User: The target is a type II toxin-antitoxin system RelE/ParE family toxin from Catalinimonas: MKVEIKATPTFQKELKKLAKKYPSMKEDYRGLLSFLTKNPTPKEYSIGAGLYKIRLKISSLGKGKSGGDRVITAVETEVSEESVKIYLARIYEKSEKEDLTPKEYAVIKKMYLKGKD

The starting binder is a nanobody: QVQLQESGGGLVQAGGSLTLSCAVSGLTDVILVNGWFRQAPGKEREFVAAIITSDGSTYYTDSVKGRFTISRDNAKNTVFLQMNSLKPEDTAVYYCAADPFPDDEVSTSESGYYYWGQGTQVTVSS

The predicted pose of the binder on its target:
């Protein structure tokens, strides 16, 4: 299976913000990329309509602390399942944002999922 | 994964020119910065040049400014280092490097780059 990953401008801006707060974020992001290469459509994180909400541990947070990051991906899979295109749409800290709004999800679907609902 | 493969190294006389190439494969769309580093025998690996993929901005260490040019062919996912007016002091193993992190500033430290090639030897004879 061929995997393509694209970090959207919004995701890049959000990632930079988190990296200023948490020293481990560069390494955590590299781990996310490795994970997605091996598991581009992680079933346990599916929220439907080609969207995924992935829990990403912030390594510089201590053990036993809840939170970490949430990564929203939009995945376009070809009918033959020969290739997948992953858009890294959003990343946010759980302690500062519980979830995206329905409007925010609709924007992501419209921009990256070619009319999928 | 991203894979980097350098080529174009060799032996060249002082004052000569050489072009290094770095073929980038795998998850090429995640790469936001490409760089070249070099390591002479018995020395630390040092920054040579970098290019930002989004706007083509380039950065050079002082000792190579005006002599070396970094460029990128986005269609071929290939990074180049054109080396002109070569000196014996430029003798080193040259490494292609890349990073997926959207830093505000280009890093001149090897810790700022996640993906690395295996290196190509450049030898400049006097």
């Amino acid at each position: 299976m061929k995997v393509e990953i694209k970090a959207t401008p919004t995701f890049q801006k959000e990632l930079k913000k988190l990296a200023k707060k948490y020293p481990s974020m560069k390494e955590d992001y590299r781990g996310l990329l490795s994970f997605l290469t091996k598991n581009p459509t992680p079933k346990e994180y599916s929220i439907g309509a080609g969207l995924y909400k992935i829990r990403l541990k912030i390594s510089s947070l201590g053990k036993g602390k809840s939170g970490g990051d949430r990564v929203i991906t939009a995945v376009e899979t070809e009918v033959s399942e020969e290739s997948v295109k992953i858009y890294l749409a959003r990343i946010y800290e759980k302690s500062e944002k519980e979830d995206l709004t329905p409007k925010e999800y609709a924007v992501i679907k419209k921009m990256y999922l070619k009319g999928k609902d | 994964q991203v894979q980097l493969q350098e080529s174009g190294g060799g032996l060249v006389q002082a004052g000569g020119s050489l072009t290094l190439s770095c073929a980038v494969s795998g998850l090429t769309d995640v790469i936001l910065v490409n760089g070249w580093f070099r390591q002479a025998p018995g020395k630390e690996r040092e920054f040579v040049a970098a290019i930002i993929t989004s706007d083509g901005s380039t950065y050079y260490t002082d000792s190579v400014k005006g002599r070396f040019t970094i460029s990128r062919d986005n269609a071929k996912n290939t990074v180049f280092l054109q080396m002109n007016s070569l000196k014996p002091e430029d003798t080193a193993v040259y490494y292609c490097a890349a990073d997926p992190f959207p830093d505000d500033e280009v890093s001149t430290s090897e810790s700022g780059y996640y993906y690395w090639g295996q290196g190509t030897q450049v030898t400049v004879s006097s």

Where do they meet?

Reply: The site spans target helix residues from Q12 to T37 and strand residues E4 to A7. The nanobody's CDR1 loop lies mainly against the strand and L33, while CDR3 meets the helices. Numbering is sequential along each chain, not by an antibody scheme. All structures and binding effects here are predicted, not measured.

User: What happens with F101L and G112I in CDR3?

Reply: Predicted affinity decreases. F101 rests against target L15, A19 and K26, while G112 has no stable contact. The variant cannot be placed reliably, so its new contacts are unknown, and either change could be responsible.

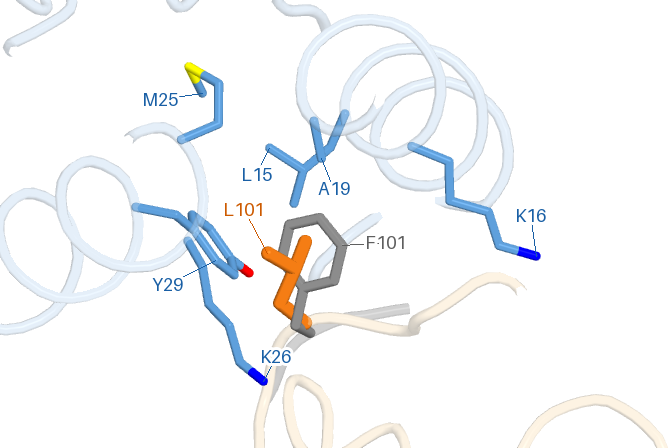
F101L beside target L15, A19 and K26, with the old side chain gray, the new one orange and target residues blue. These views use one predicted model apiece and draw its polar contacts as dashes; only those that persist from model to model count as bonds in the text.

User: And G112N with Y113V?

Reply: Predicted affinity decreases here too, with no dependable pose. In the starting design, G112 makes no lasting contact and Y113 only grazes target R30, so contacts do little to explain the result.

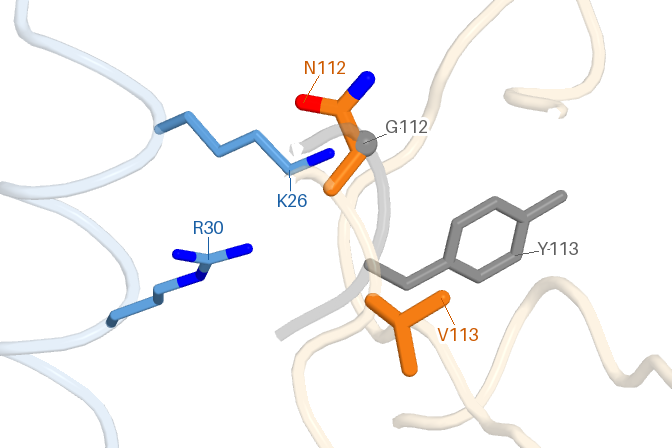
G112N and Y113V near target K26 and R30.

User: What about L27Q in CDR1 with D104E in CDR3?

Reply: The pair decreases predicted affinity. L27 lies against target V3 and I5, and D104 forms salt bridges with target K16 and K20. Glutamine adds polarity at a hydrophobic contact and glutamate lengthens the acid's reach. Either might hurt, but the variant's placement is uncertain.

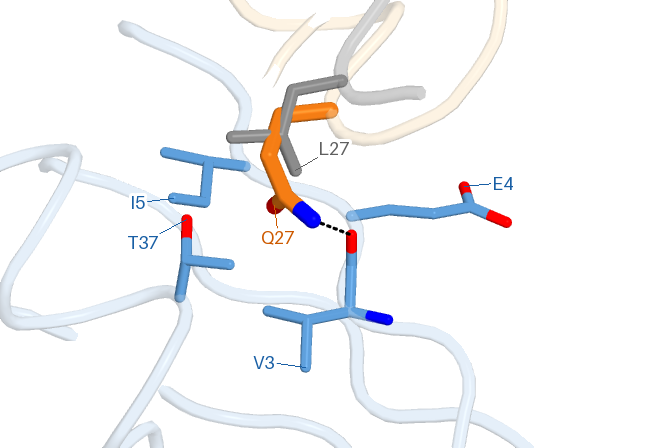
L27Q beside target V3, I5 and T37.

User: What does D103T do in CDR3?

Reply: Predicted affinity increases, and this variant becomes the current lead. The aspartate's salt bridge with target K26 disappears, and threonine only brushes target K16. D104 also loses its bridge to target K20, but F101 gains contact with target Y29. Better seating of that ring may outweigh the two lost ion pairs, which are often worth little when exposed to water.

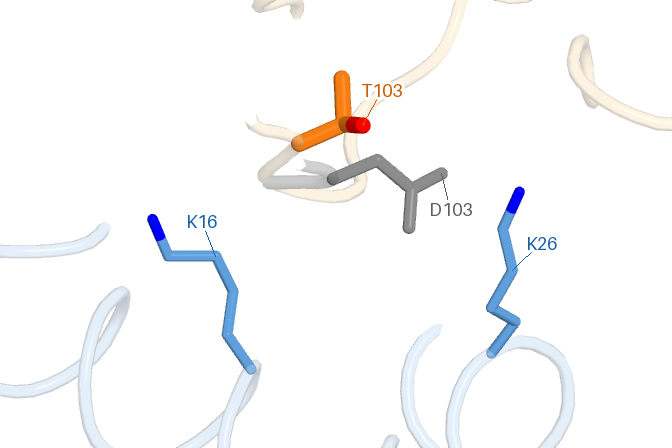
D103T with target K16 and K26.

User: Building on that, what about V30W and Y114I?

Reply: Predicted affinity decreases sharply. V30 in CDR1 sits against target I5 and L33, and Y114 in CDR3 against target R30. Tryptophan may be too bulky, or isoleucine a poor substitute for a ring against arginine. No reliable pose emerges to show which.

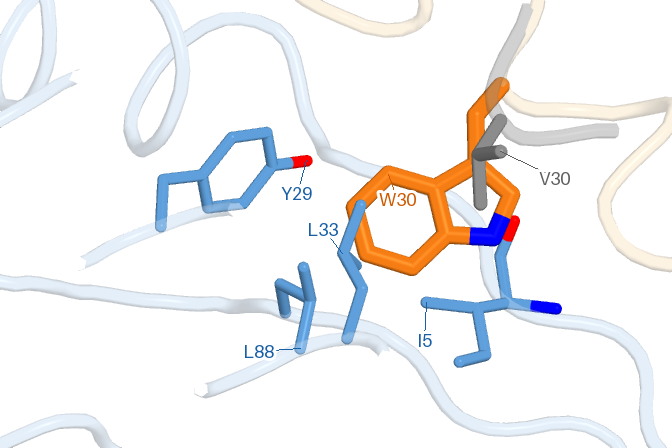
V30W, laid onto the earlier design's pose, near target I5, Y29 and L33.

User: And F101I alone?

Reply: It causes a large decrease in predicted affinity and leaves no convincing pose. In the current lead, F101 contacts target L15, A19, K26 and Y29. Isoleucine is also hydrophobic, but its smaller, branched shape probably cannot span that surface as a flat ring does.

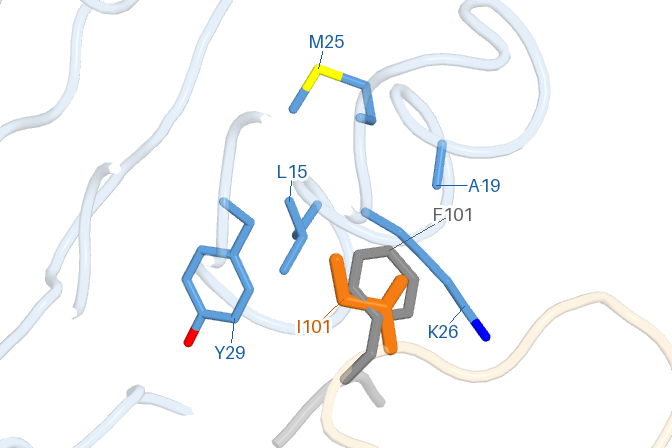
F101I among target L15, A19, K26 and Y29.

User: How do P100D and P102F fare in CDR3?

Reply: Predicted affinity decreases. Position 100 keeps target Y29 and trades hydrophobic contact with L33 for contact and a salt bridge with R30. P102 fits against target Q12, L15 and K16, whereas phenylalanine just skims K16. Binder L27 also loses target V3. The new ion pair apparently cannot repay the lost packing.

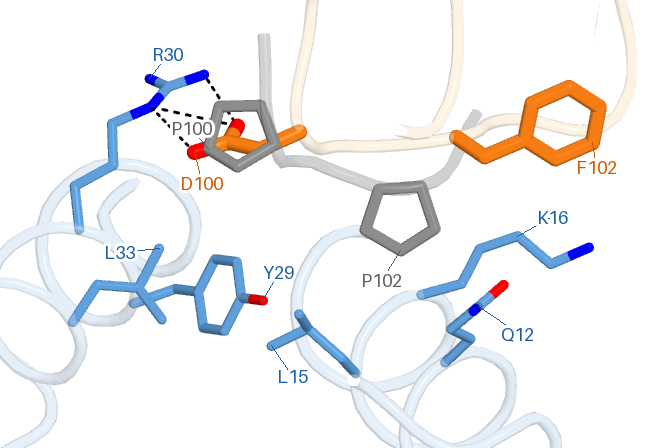
P100D and P102F with target Q12, L15, K16, Y29, R30 and L33.

User: What about V30F with Y114F?

Reply: Predicted affinity decreases steeply, and the binder's position becomes uncertain. Phenylalanine enlarges the side chain facing target I5 and L33, and removes the hydroxyl from the ring against target R30. Crowding at position 30 would fit the V30W result too, but both variants also alter Y114.

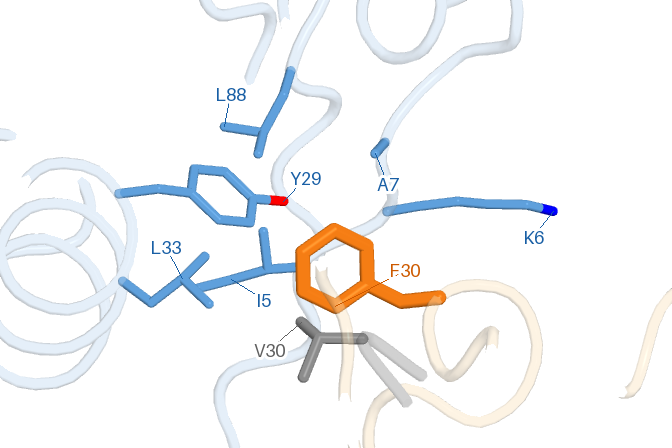
V30F near target I5, Y29 and L33.

User: What does F101W do?

Reply: Predicted affinity decreases greatly, with no trustworthy pose. Tryptophan keeps an aromatic ring but may be too large for the space among target L15, A19, K26 and Y29. Together with F101I, this suggests that shape matters here as well as hydrophobicity.

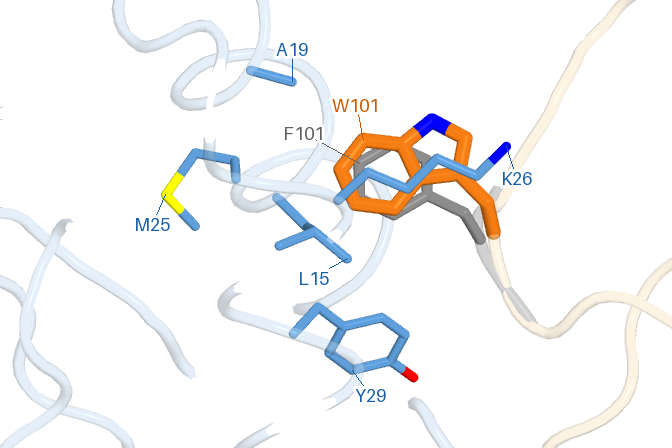
F101W among target L15, A19, K26 and Y29.

User: And F101W together with T103D?

Reply: Again, predicted affinity decreases greatly. The threonine that brushes target K16 reverts to the aspartate that originally pairs with target K26. The pose remains unresolved, so restoring the charge does not appear to compensate for tryptophan.

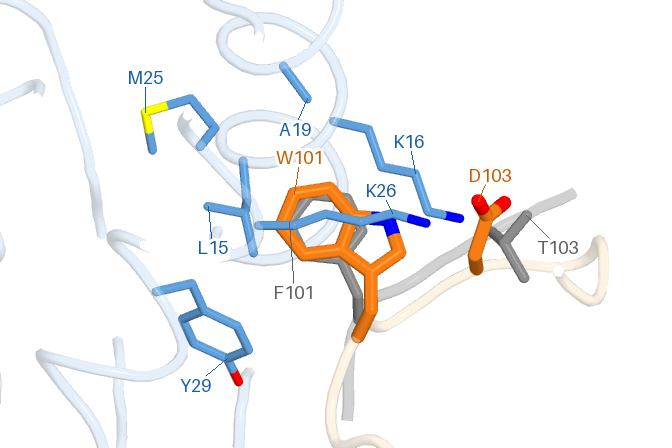
F101W and T103D near target L15, K16, A19, K26 and Y29.

User: What about P102Y?

Reply: The decrease in predicted affinity is large. Proline sits against target Q12, L15 and K16 and restricts the loop's backbone. Tyrosine adds bulk and removes that restraint, either of which might explain why no clear pose forms.

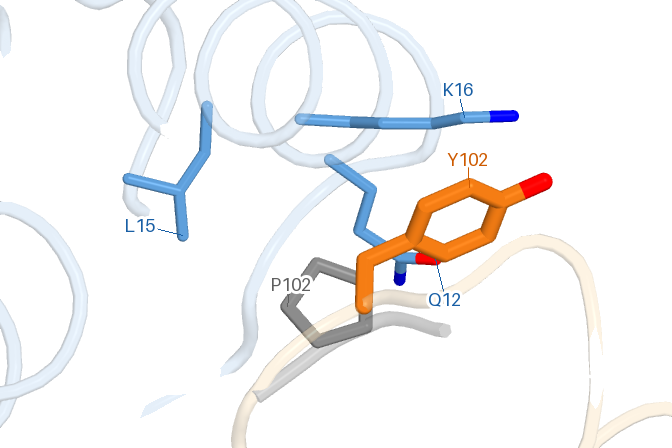
P102Y beside target Q12, L15 and K16.

User: What happens with L32S in CDR1 and P100L in CDR3?

Reply: Predicted affinity increases greatly, making this the current lead, with D103T retained. L32 only grazes target Q12, and serine has no stable contact. Position 100 keeps target L33 but loses Y29. Binder L27 moves from target V3 and I5 to L33, F101 adds target K16, and D99 loses its salt bridge with target R30. Hydrophobic packing around L33 may explain the gain, though neither change is tested alone.

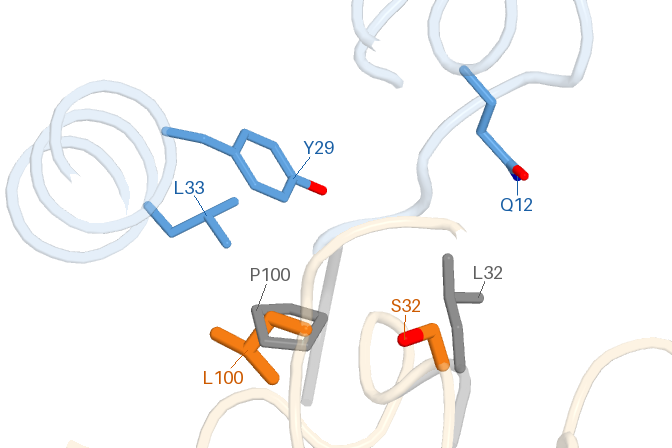
P100L and L32S with target Q12, Y29 and L33.

User: From there, what about P102V and Y115F?

Reply: Predicted affinity decreases sharply, and the variant has no settled pose. P102 still contacts target Q12, L15 and K16, and Y115 in CDR3 now lies against target R30. Valine is compact, so proline's backbone restraint may matter beyond its size, but the lost tyrosine hydroxyl could also contribute.

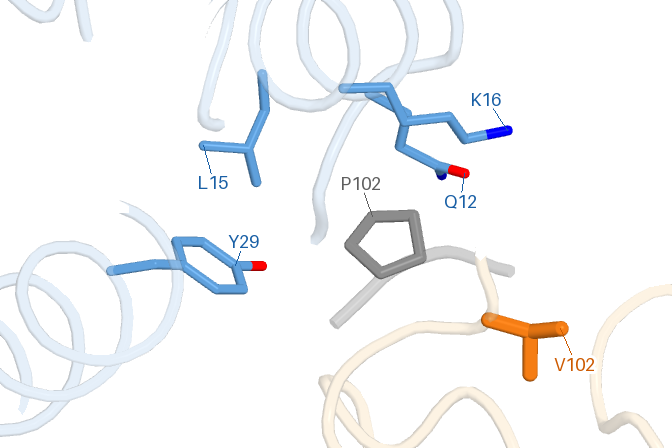
P102V, laid onto the earlier design's pose, near target Q12, L15 and K16.

User: And D29N with T103L?

Reply: Predicted affinity decreases. In CDR1, asparagine removes the like-charge pairing of D29 with target E4 and contacts target K6. Leucine lightly touches target K16, where T103 now has no lasting contact, and binder L27 regains target I5. These contacts look harmless or helpful, so they do not explain the loss.

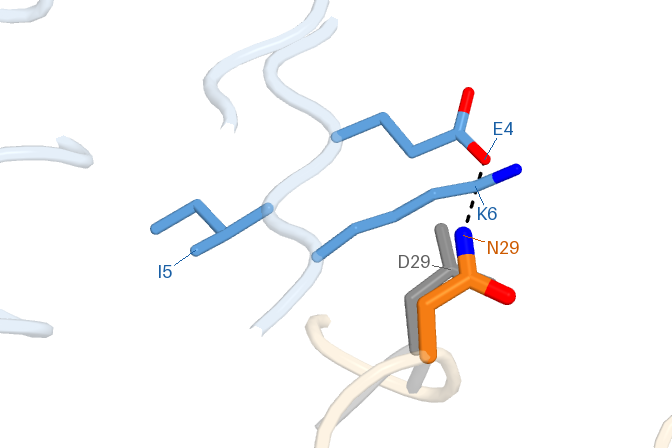
D29N beside target E4, I5 and K6.

User: What does Y114K do?

Reply: It brings a large decrease in predicted affinity. Lysine keeps tyrosine's contact with target R30 and forms a salt bridge with target E27, while binder D99 regains its bridge to R30. However, lysine also puts a positive charge beside that arginine. Repulsion and the missing ring probably outweigh both bridges.

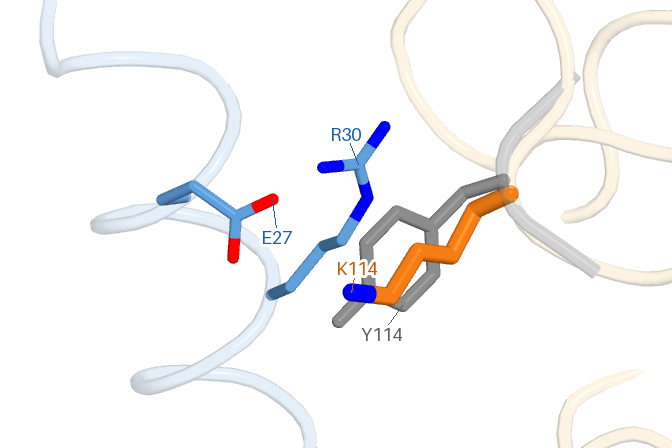
Y114K with target E27 and R30.

User: What about L27Q with Y114W?

Reply: Predicted affinity decreases steeply, with no reliable placement. Glutamine replaces the leucine against target L33, and tryptophan enlarges the ring against target R30. Lost hydrophobic contact would fit both L27Q variants, but each carries a second change.

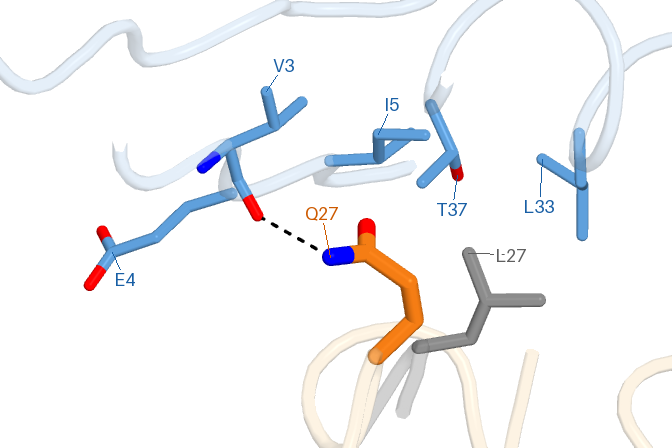
L27Q near target V3, I5, L33 and T37.

User: Which design is best overall?

Reply: The one carrying L32S, P100L and D103T. Its predicted affinity is far above that of the starting design, and its modelled interface is moderately confident.

Its sequence is: QVQLQESGGGLVQAGGSLTLSCAVSGLTDVISVNGWFRQAPGKEREFVAAIITSDGSTYYTDSVKGRFTISRDNAKNTVFLQMNSLKPEDTAVYYCAADLFPTDEVSTSESGYYYWGQGTQVTVSS

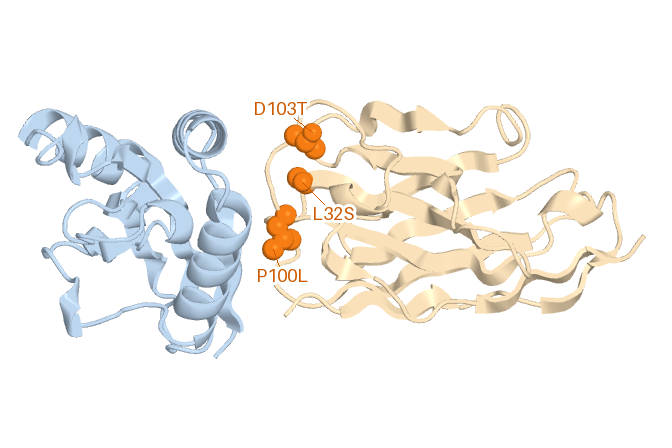
The whole final complex, with the target pale blue, the binder pale orange and side chains that differ from the start as orange spheres.

User: So what does this target want from a binder?

Reply: The predictions favor closely fitted hydrophobic contacts, centered on CDR3. Binder position 101 suits phenylalanine against target L15, K16, A19 and K26, and position 102 suits proline against Q12, L15 and K16. Leucines at 27 and 100 cover target L33, and a small valine at 30 meets target I5 and K6. Tyrosines at 114 and 115 lie against target R30, while D104 pairs with target K16. Small polar residues at 32 and 103 accompany the gains without making stable contacts. Several of these preferences rest on paired changes, so they are less certain than those at 101, 102 and 114.

The predictions argue against isoleucine or tryptophan at 101, bulky rings at 102 and probably 30, and a positive charge beside target R30. They also discourage trading packing for salt bridges: both improved variants give up ion pairs.